# Shaping an antibody against a Marinomonas STAS domain protein

The target is a STAS domain-containing protein from Marinomonas.

Target sequence: MEKSMSEMCHWKAPTTLTIYEVSELPDVLSDIATRGDAWSMDLADLSEIDSCGCQLLMLIRHAATLSAKSLEFINVDTALRQQLSLFGADTIFESALPQAESPKQMTI

Starting antibody Fv, with each chain numbered sequentially: VH: EVQLVESGGGLVKPGGSLKLSCAASGFTFSDHMMSWVRQSPEKRLEWVAEVSEDGSNKYYPDTLTGRFTISRDNAKNTLYLEMTSLRSEDTAMYYCASNRTRHNYWGQGTLVTVSA VL: DIVMTQSPSSLAVSVGEKVTMSCRSSQSLYFLLFDIYLLAWFQQKPGQSPKMLIYWATNRHSGVPDRFTGSGSGTDFTLTISSVQAEDLAVYYCKQKYGNPTFGGGTKLEIK

Modelled complex:
């Protein structure tokens, strides 16, 4: 497999990611999360999320870190960032930030 | 009723090429990662290719890379396997299968025989 | 690649007997996100394609009789048939999908 094509696993989140959607995803995510050296998680269509969905995104971040895989969440709009912030999940974006990142620059 | 129907198998000489097809019906084809799995005359099962739901990711074992190409056409509900530089050890029954665990479907297979 | 080793390669039993067969993986099949093992068992009857019996090590696939039980964790997995029936004549394969999918060599079950 070519490294550039075979190393990237792509997942696109559904419009809603709640307890109902999360409970039905093990099949889909097991195929993606166990392959490749990099994960690309596209959130363009995601507009509604609850605490269960936020926990899944945080767990994906954690699993990528433990597996030494790069992880990128893409197409995250302002409204979604606000929803993630309400559940304390906006920290999933911080591990990929530039050197300028510091504790006092974190937002609520 | 779910159906996966493979076609395109046959007898081919070493070094030859074949293109297998798998027609899917009875489920939402575009929701499933799809695979080709082959079974040798000795009954050993071997995964040979897999393609993501939208066709954007393709996976192969290292031993088959460069010889086999998987593709899909979601508008036609069809999976393909293009095989080149065929060898006698590629002789097998080739199965089309879905890769979802709880919705695991297999076709009946198409036989590929590579013989001088 | 993750190597899957099955034992025994074959066995013969009488109807009503209990059968246990083993599958061992060269590394853990644990999928953290959902606390599951990415191990499945397949049954292939003569002249048929494989059919899934067990997924995630312990879950019966739709329509699979209660006499089939999957167990195990980590790298060691077991398929048990509590009371073998004549229609259970088949080869049984384990499969992992933690990495690129690989199958065990199979256990052939014959009915005396």
């Amino acid at each position: 497999m070519e490294k550039s094509m075979s190393e990237m696993c792509h997942w696109k989140a559904p419009t809603t990611l709640t307890i109902y959607e999360v409970s039905e995803l093990p099949d889909v995510l097991s195929d993606i999360a166990t392959r490749g050296d990099a994960w690309s998680m596209d959130l363009a269509d995601l507009s509604e999320i609850d605490s269960c969905g936020c926990q899944l995104l945080m767990l994906i971040r954690h699993a990528a870190t433990l597996s030494a895989k790069s992880l990128e969440f893409i197409n995250v709009d302002t409204a979604l960032r606000q929803q993630l912030s309400l559940f304390g999940a906006d920290t999933i974006f911080e591990s990929a930030l530039p050197q300028a990142e510091s504790p006092k620059q974190m937002t609520i | 009723e779910v159906q996966l129907v493979e076609s395109g198998g046959g007898l081919v000489k070493p070094g030859g090429s074949l293109k297998l097809s798998c027609a899917a019906s009875g489920f939402t084809f575009s929701d499933h990662m799809m695979s080709w799995v082959r079974q040798s005359p000795e009954k050993r099962l071997e995964w040979v290719a897999e393609v993501s739901e939208d066709g954007s990711n393709k996976y192969y074992p290292d031993t088959l890379t460069g010889r086999f190409t998987i593709s899909r056409d979601n508008a036609k509900n069809t999976l393909y396997l293009e095989m080149t530089s065929l060898r006698s050890e590629d002789t097998a029954m080739y199965y089309c299968a879905s890769n979802r665990t709880r919705h695991n479907y297999w076709g009946q297979g198409t036989l590929v025989t590579v013989s001088a | 690649d993750i190597v899957m080793t099955q034992s025994p390669s074959s066995l013969a039993v009488s109807v009503g007997e209990k059968v246990t067969m083993s599958c061992r993986s060269s590394q853990s099949l644990y999928f953290l996100l959902f606390d599951i093992y990415l191990l499945a068992w397949f049954q292939q009857k003569p002249g048929q394609s494989p059919k899934m019996l067990i997924y995630w090590a312990t879950n019966r696939h739709s329509g699979v009789p209660d006499r089939f039980t999957g167990s195990g964790s980590g790298t060691d997995f077991t398929l048990t048939i509590s009371s073998v029936q004549a229609e259970d004549l088949a080869v049984y394969y384990c499969k992992q999908k933690y990495g690129n999918p690989t199958f065990g060599g199979g256990t052939k079950l014959e009915i005396k």

All structures and outcomes here are predicted by models, and none has been checked by experiment.

## CDR-H2 and CDR-L1

What does heavy Asn57→Ile do? The modelled interface is essentially unchanged, so the starting design stays. Asn57 only grazes the target's Met5, Met8, Cys9 and His10, and isoleucine finds no stable partner. There appears to be little contact to lose.

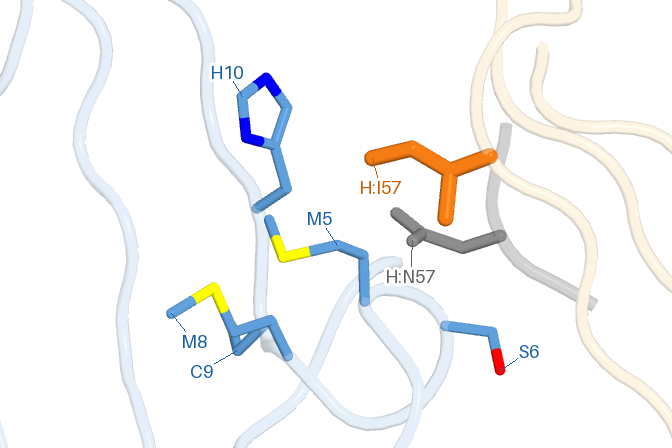
Heavy Asn57→Ile near target Met5, Met8, Cys9 and His10, with the old side chain gray, the new one orange and target residues blue. In every panel, a dashed line is a polar contact in that particular model; the discussion ignores those that don't recur across predictions.

How about light Leu33→Ile? The modelled interface improves, and this variant becomes the best design so far. Leucine rests against the target's helical Leu59 and Ile60. Isoleucine keeps both and adds Ala63, which neighbouring light Leu32 now reaches too. Branching closer to the backbone probably suits this hydrophobic surface.

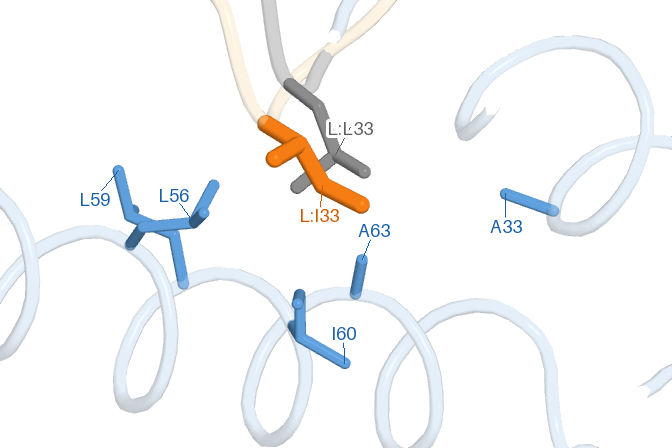
Light Leu33→Ile beside target Leu59, Ile60 and Ala63.

## The CDR3 loops and CDR-H2

What follows from heavy Arg102→Thr? The modelled interface deteriorates, and arginine stays. It forms a salt bridge with target Glu24 and a hydrogen bond to the Ser23 backbone, whereas the short threonine only brushes Asp27. Blaming the lost bonds is tempting, but one substitution cannot establish the cause.

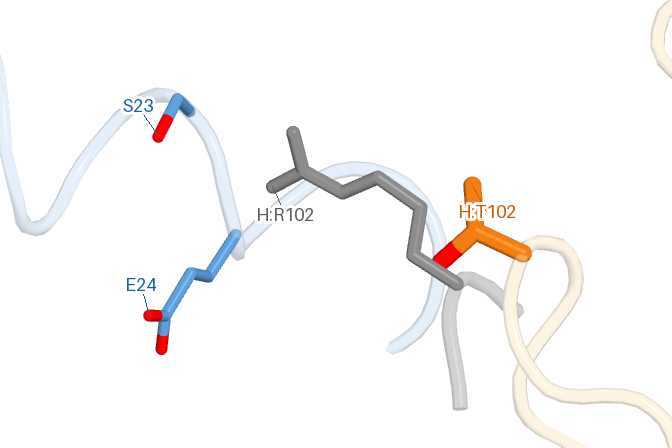
Heavy Arg102→Thr near target Ser23 and Glu24.

How does light Lys97→Pro fare? The modelled interface deteriorates sharply, so the substitution is dropped. Lysine's salt bridge to target Asp27 gives way to a backbone hydrogen bond with Thr34, and the whole antibody shifts. New contacts appear, including a salt bridge from heavy Arg100 to Asp27, but heavy Thr101 loses its hydrogen bond to Asp27 and heavy Arg102 its bridge to Glu24. Removing a positive charge and constraining the backbone may both contribute.

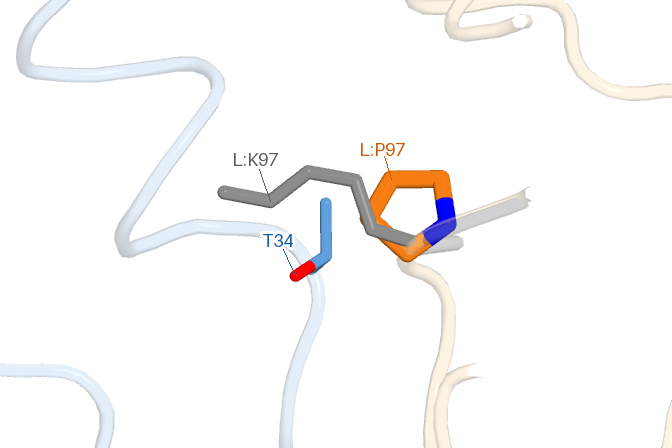
Light Lys97→Pro near target Thr34, with the old binder laid onto the new pose.

And heavy Tyr59→Trp? This improves the modelled interface and is carried forward. Both rings lie against target Arg35, while a backbone hydrogen bond to Thr34 passes from light Tyr98 to light Gly99. Tryptophan's broader ring plausibly offers a better surface for arginine's flat, charged end.

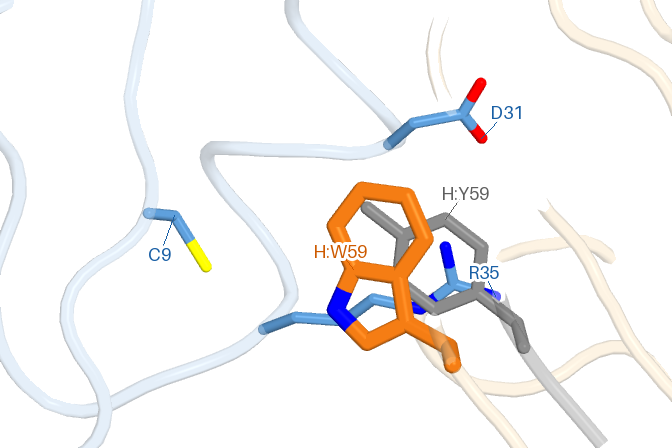
Heavy Tyr59→Trp among target Cys9, Asp31 and Arg35.

What comes of reversing a charge with heavy Arg102→Glu? The modelled interface improves, and glutamate joins the best design so far. Like threonine, it gives up target Ser23 and Glu24 and only skims Asp27. Heavy Thr101 now settles against Asp27, while heavy Arg100 loses a salt bridge to Glu24.

The loop may be adjusting, but the contacts do not explain why an acid does well near an acidic surface. Since both replacements lose arginine's bonds, that loss alone cannot account for threonine's result.

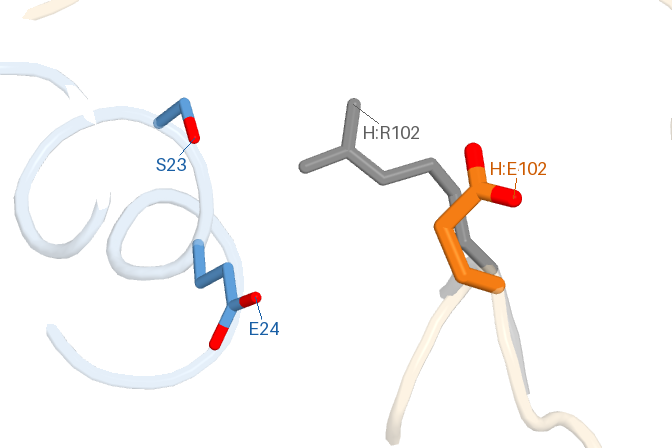
Heavy Arg102→Glu near target Ser23 and Glu24.

## CDR-L1 and CDR-H3 along the helices

What happens with light Ile33→Met? The modelled interface deteriorates, so isoleucine remains. Methionine keeps target Ile60 and reaches Leu29, but lets go of Leu59 and Ala63. A long, flexible chain seems to cover this patch less well than a compact one.

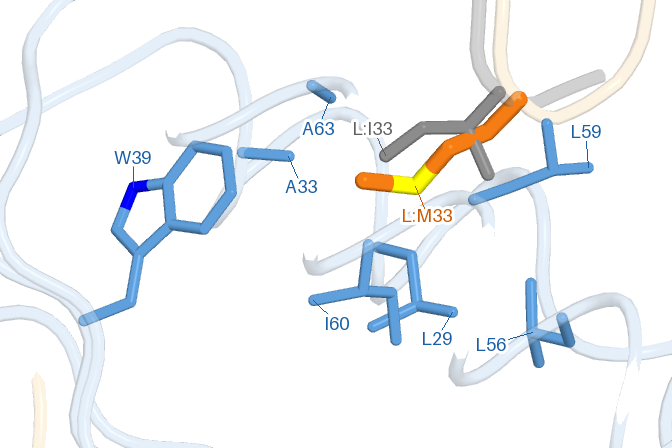
Light Ile33→Met among target Leu29, Leu59, Ile60 and Ala63.

What about heavy Asn99→Trp? The variant is set aside, as the modelled interface deteriorates. In the best design so far, asparagine makes only faint contact with target Asp27 and Asp31, and tryptophan retains just a touch of Asp27. The large ring gains no packing and may be awkward beside these charged groups.

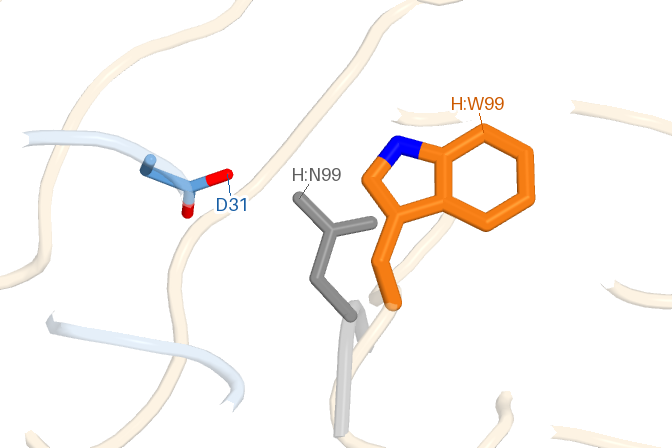
Heavy Asn99→Trp near target Asp31.

Where does light Phe31→Arg lead? The modelled interface deteriorates severely, and phenylalanine is retained. Its ring covers target Leu29, Ser30, Ala33 and Thr34, where a helix runs into a loop. With arginine, the antibody cannot be placed reliably, so no new contacts can be described. The ring is probably an anchor that a flexible, charged chain cannot replace.

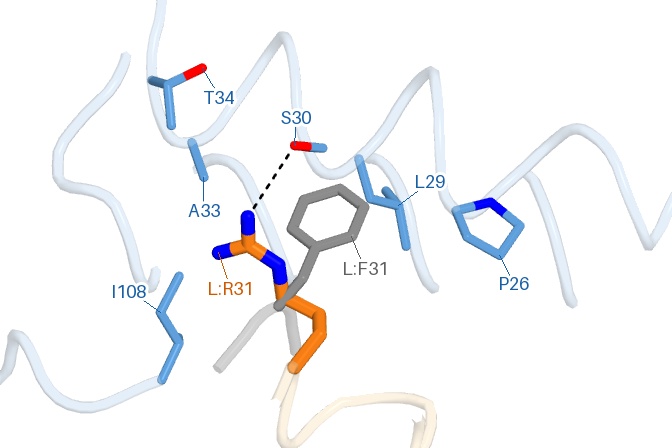
Light Phe31→Arg beside target Leu29, Ser30, Ala33 and Thr34.

What does the reversion light Ile33→Leu show? The modelled interface deteriorates, and isoleucine stays. Its close packing with target Leu59, Ile60 and Ala63 loosens to glancing contact with those residues and Ala33. Leucine has the same atoms in a different arrangement, which points to shape as the deciding feature.

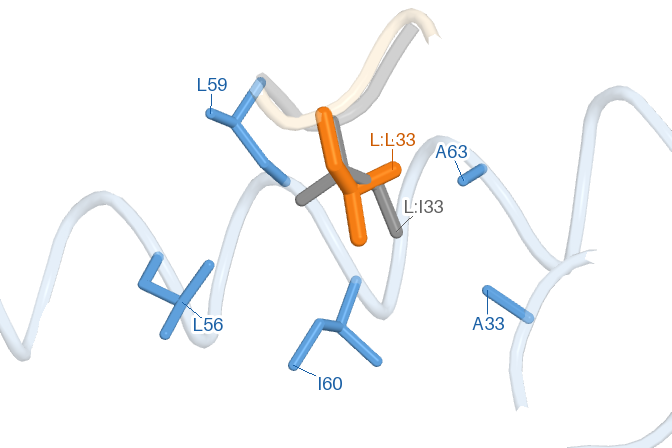
Light Ile33→Leu beside target Ala33, Leu59, Ile60 and Ala63.

How does heavy Thr101→Arg compare? The modelled interface holds about level, and threonine is kept. It sits against target Asp27, hydrogen bonding through both backbone and side chain. Arginine preserves the packing and backbone bond, forms a salt bridge to Asp27 and bonds to the Ser23 backbone. Heavy Asn99 also gains a hydrogen bond to Asp31. The cost of ordering a long side chain and stripping its water may offset these additions.

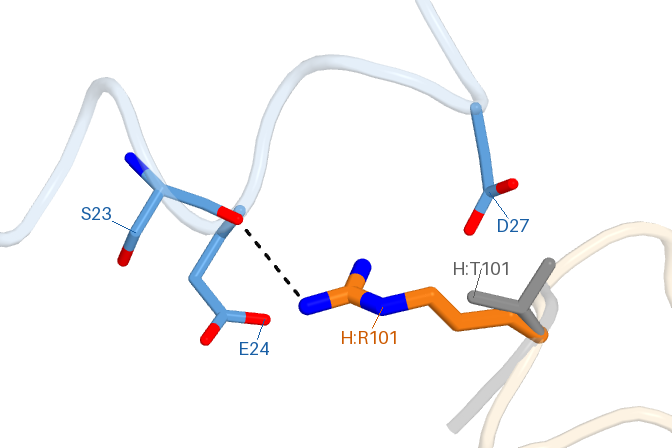
Heavy Thr101→Arg near target Ser23, Glu24 and Asp27.

## Around the target's Arg35

What is the effect of light Gly99→Gln? It brings a steep deterioration in the modelled interface and is discarded. Glycine's backbone hydrogen bonds to target Thr34 and Arg35. Glutamine loses both bonds, only grazing Arg35, and light Asn100 loses its own bond to that arginine. Glycine probably permits a close approach or a backbone shape that glutamine hinders.

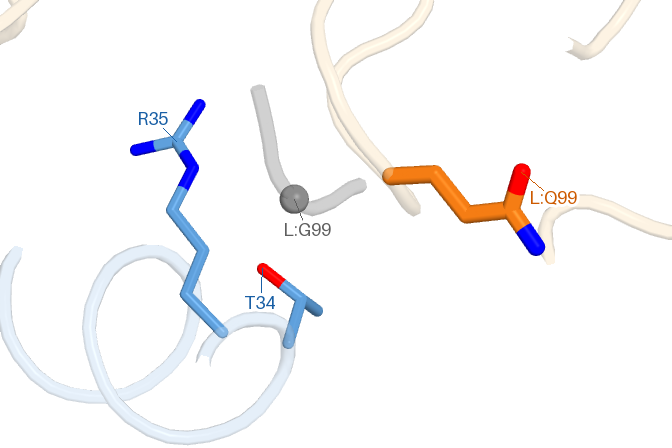
Light Gly99→Gln beside target Thr34 and Arg35.

What if heavy Trp59→Tyr restores the original ring? The modelled interface deteriorates greatly, so tryptophan stays. In the best design so far it spans target Cys9, Asp31 and Arg35, while tyrosine reaches only Arg35. Light Tyr98 regains its backbone bond to Thr34, but heavy Asn57 loses its packing and hydrogen bond with His10. The larger ring seems to help hold CDR-H2 against the target's strand.

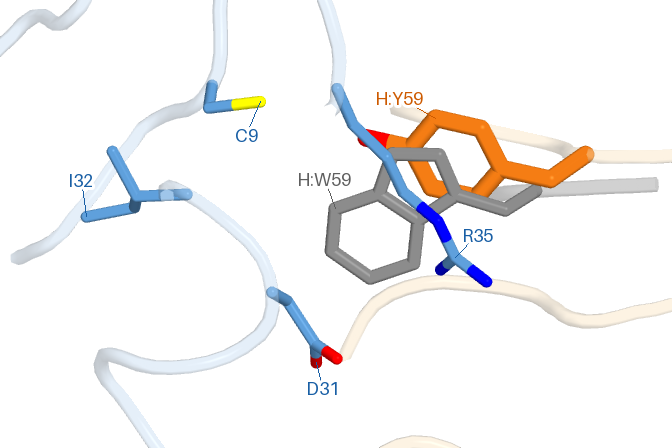
Heavy Trp59→Tyr among target Cys9, Asp31, Ile32 and Arg35.

## Light-chain rings near Pro26 and Thr34

What does light Trp56→Met change? The modelled interface stays much the same, and tryptophan remains. Either side chain rests on target Pro26, and in the variant heavy Met33 also meets Ile32. A nonpolar contact seems sufficient here, with or without a ring.

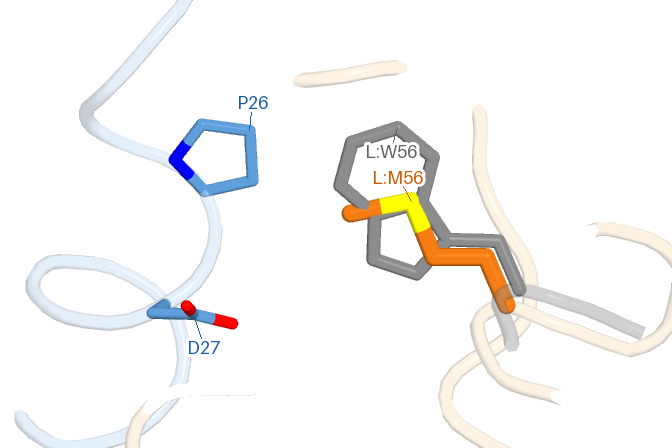
Light Trp56→Met near target Pro26 and Asp27.

And light Phe34→Val? A large deterioration in the modelled interface rules this variant out. Phenylalanine fits among target Leu25, Pro26, Leu29 and Leu56. Valine reaches only Pro26, and light Ile33 loses hold of Leu59. Valine is hydrophobic too, but apparently too short to fill the space.

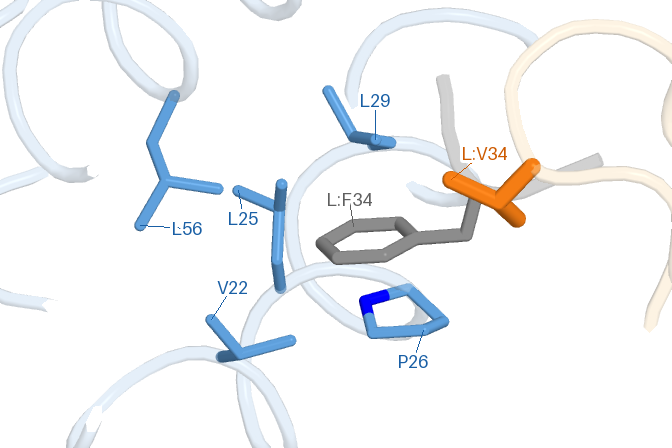
Light Phe34→Val among target Leu25, Pro26, Leu29 and Leu56.

What about light Phe34→Tyr? Here the modelled interface improves, making this the best design so far. Tyrosine keeps all of phenylalanine's partners, adds packing with target Val22 and hydrogen bonds to that residue's backbone. Elsewhere, heavy Trp59 gains a hydrogen bond to Glu7. The ring likely preserves the hydrophobic fit while placing its hydroxyl within reach of a polar partner.

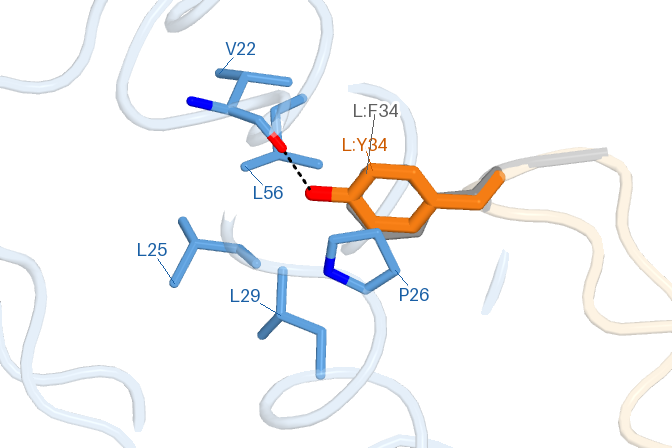
Light Phe34→Tyr among target Val22, Leu25, Pro26, Leu29 and Leu56.

How does light Tyr98→Ile turn out? The modelled interface neither improves nor deteriorates appreciably, so tyrosine is retained. Its ring leans on target Thr34, which isoleucine only brushes. That side-chain contact appears to contribute little.

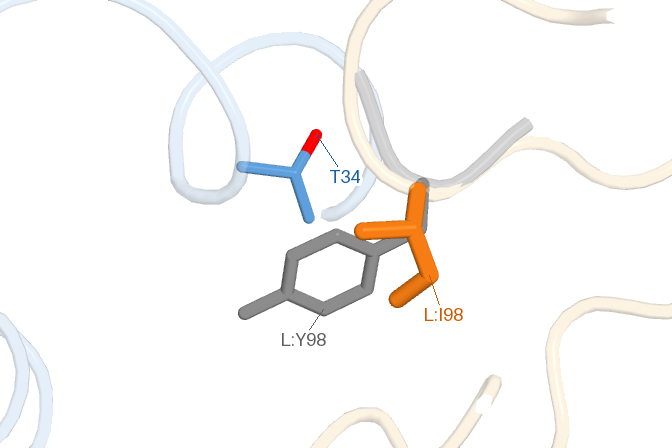
Light Tyr98→Ile beside target Thr34.

## The complete interface

The best design overall combines heavy Tyr59→Trp/Arg102→Glu with light Leu33→Ile/Phe34→Tyr. Its modelled interface is greatly improved over the start and is predicted with confidence.

Final sequences: VH: EVQLVESGGGLVKPGGSLKLSCAASGFTFSDHMMSWVRQSPEKRLEWVAEVSEDGSNKWYPDTLTGRFTISRDNAKNTLYLEMTSLRSEDTAMYYCASNRTEHNYWGQGTLVTVSA VL: DIVMTQSPSSLAVSVGEKVTMSCRSSQSLYFLIYDIYLLAWFQQKPGQSPKMLIYWATNRHSGVPDRFTGSGSGTDFTLTISSVQAEDLAVYYCKQKYGNPTFGGGTKLEIK

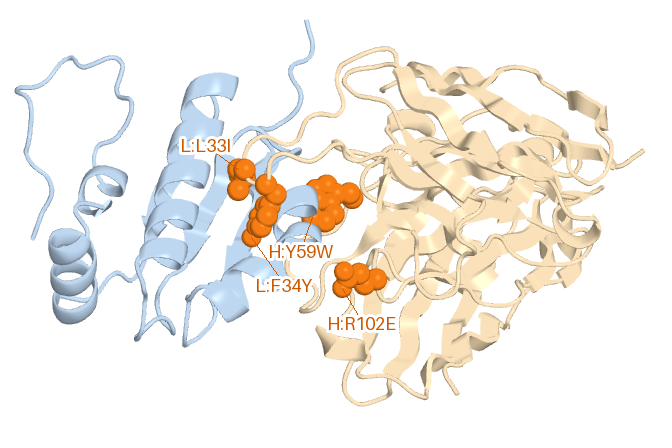
The whole final complex, with the target pale blue, the binder pale orange and side chains that differ from the start as orange spheres.

So what does this target want? On its hydrophobic helical surface, the predictions favor closely fitted side chains from CDR-L1. These are an aromatic ring at light 31 over target Leu29 to Thr34, isoleucine at light 33 against Leu59, Ile60 and Ala63, and tyrosine at light 34, filling the space beside Leu25 and Leu56 while bonding to Val22.

Around target Arg35, they favor tryptophan's broad ring at heavy 59 and glycine at light 99, with light Asn100 and heavy Glu50 as polar partners. Along the acidic face, heavy Thr101 bonds to Asp27, and light Lys97 pairs with Asp31 in the final model. Glutamate is preferred at heavy 102, for reasons that remain unclear. Heavy 57 and 101 and light 56 and 98 each tolerate the one alternative tried.

The predictions argue against arginine at light 31, leucine or methionine at light 33, proline at light 97 and threonine at heavy 102. They also warn against adding bulk at position 99 of either chain, and against shrinking the rings at light 34 and heavy 59.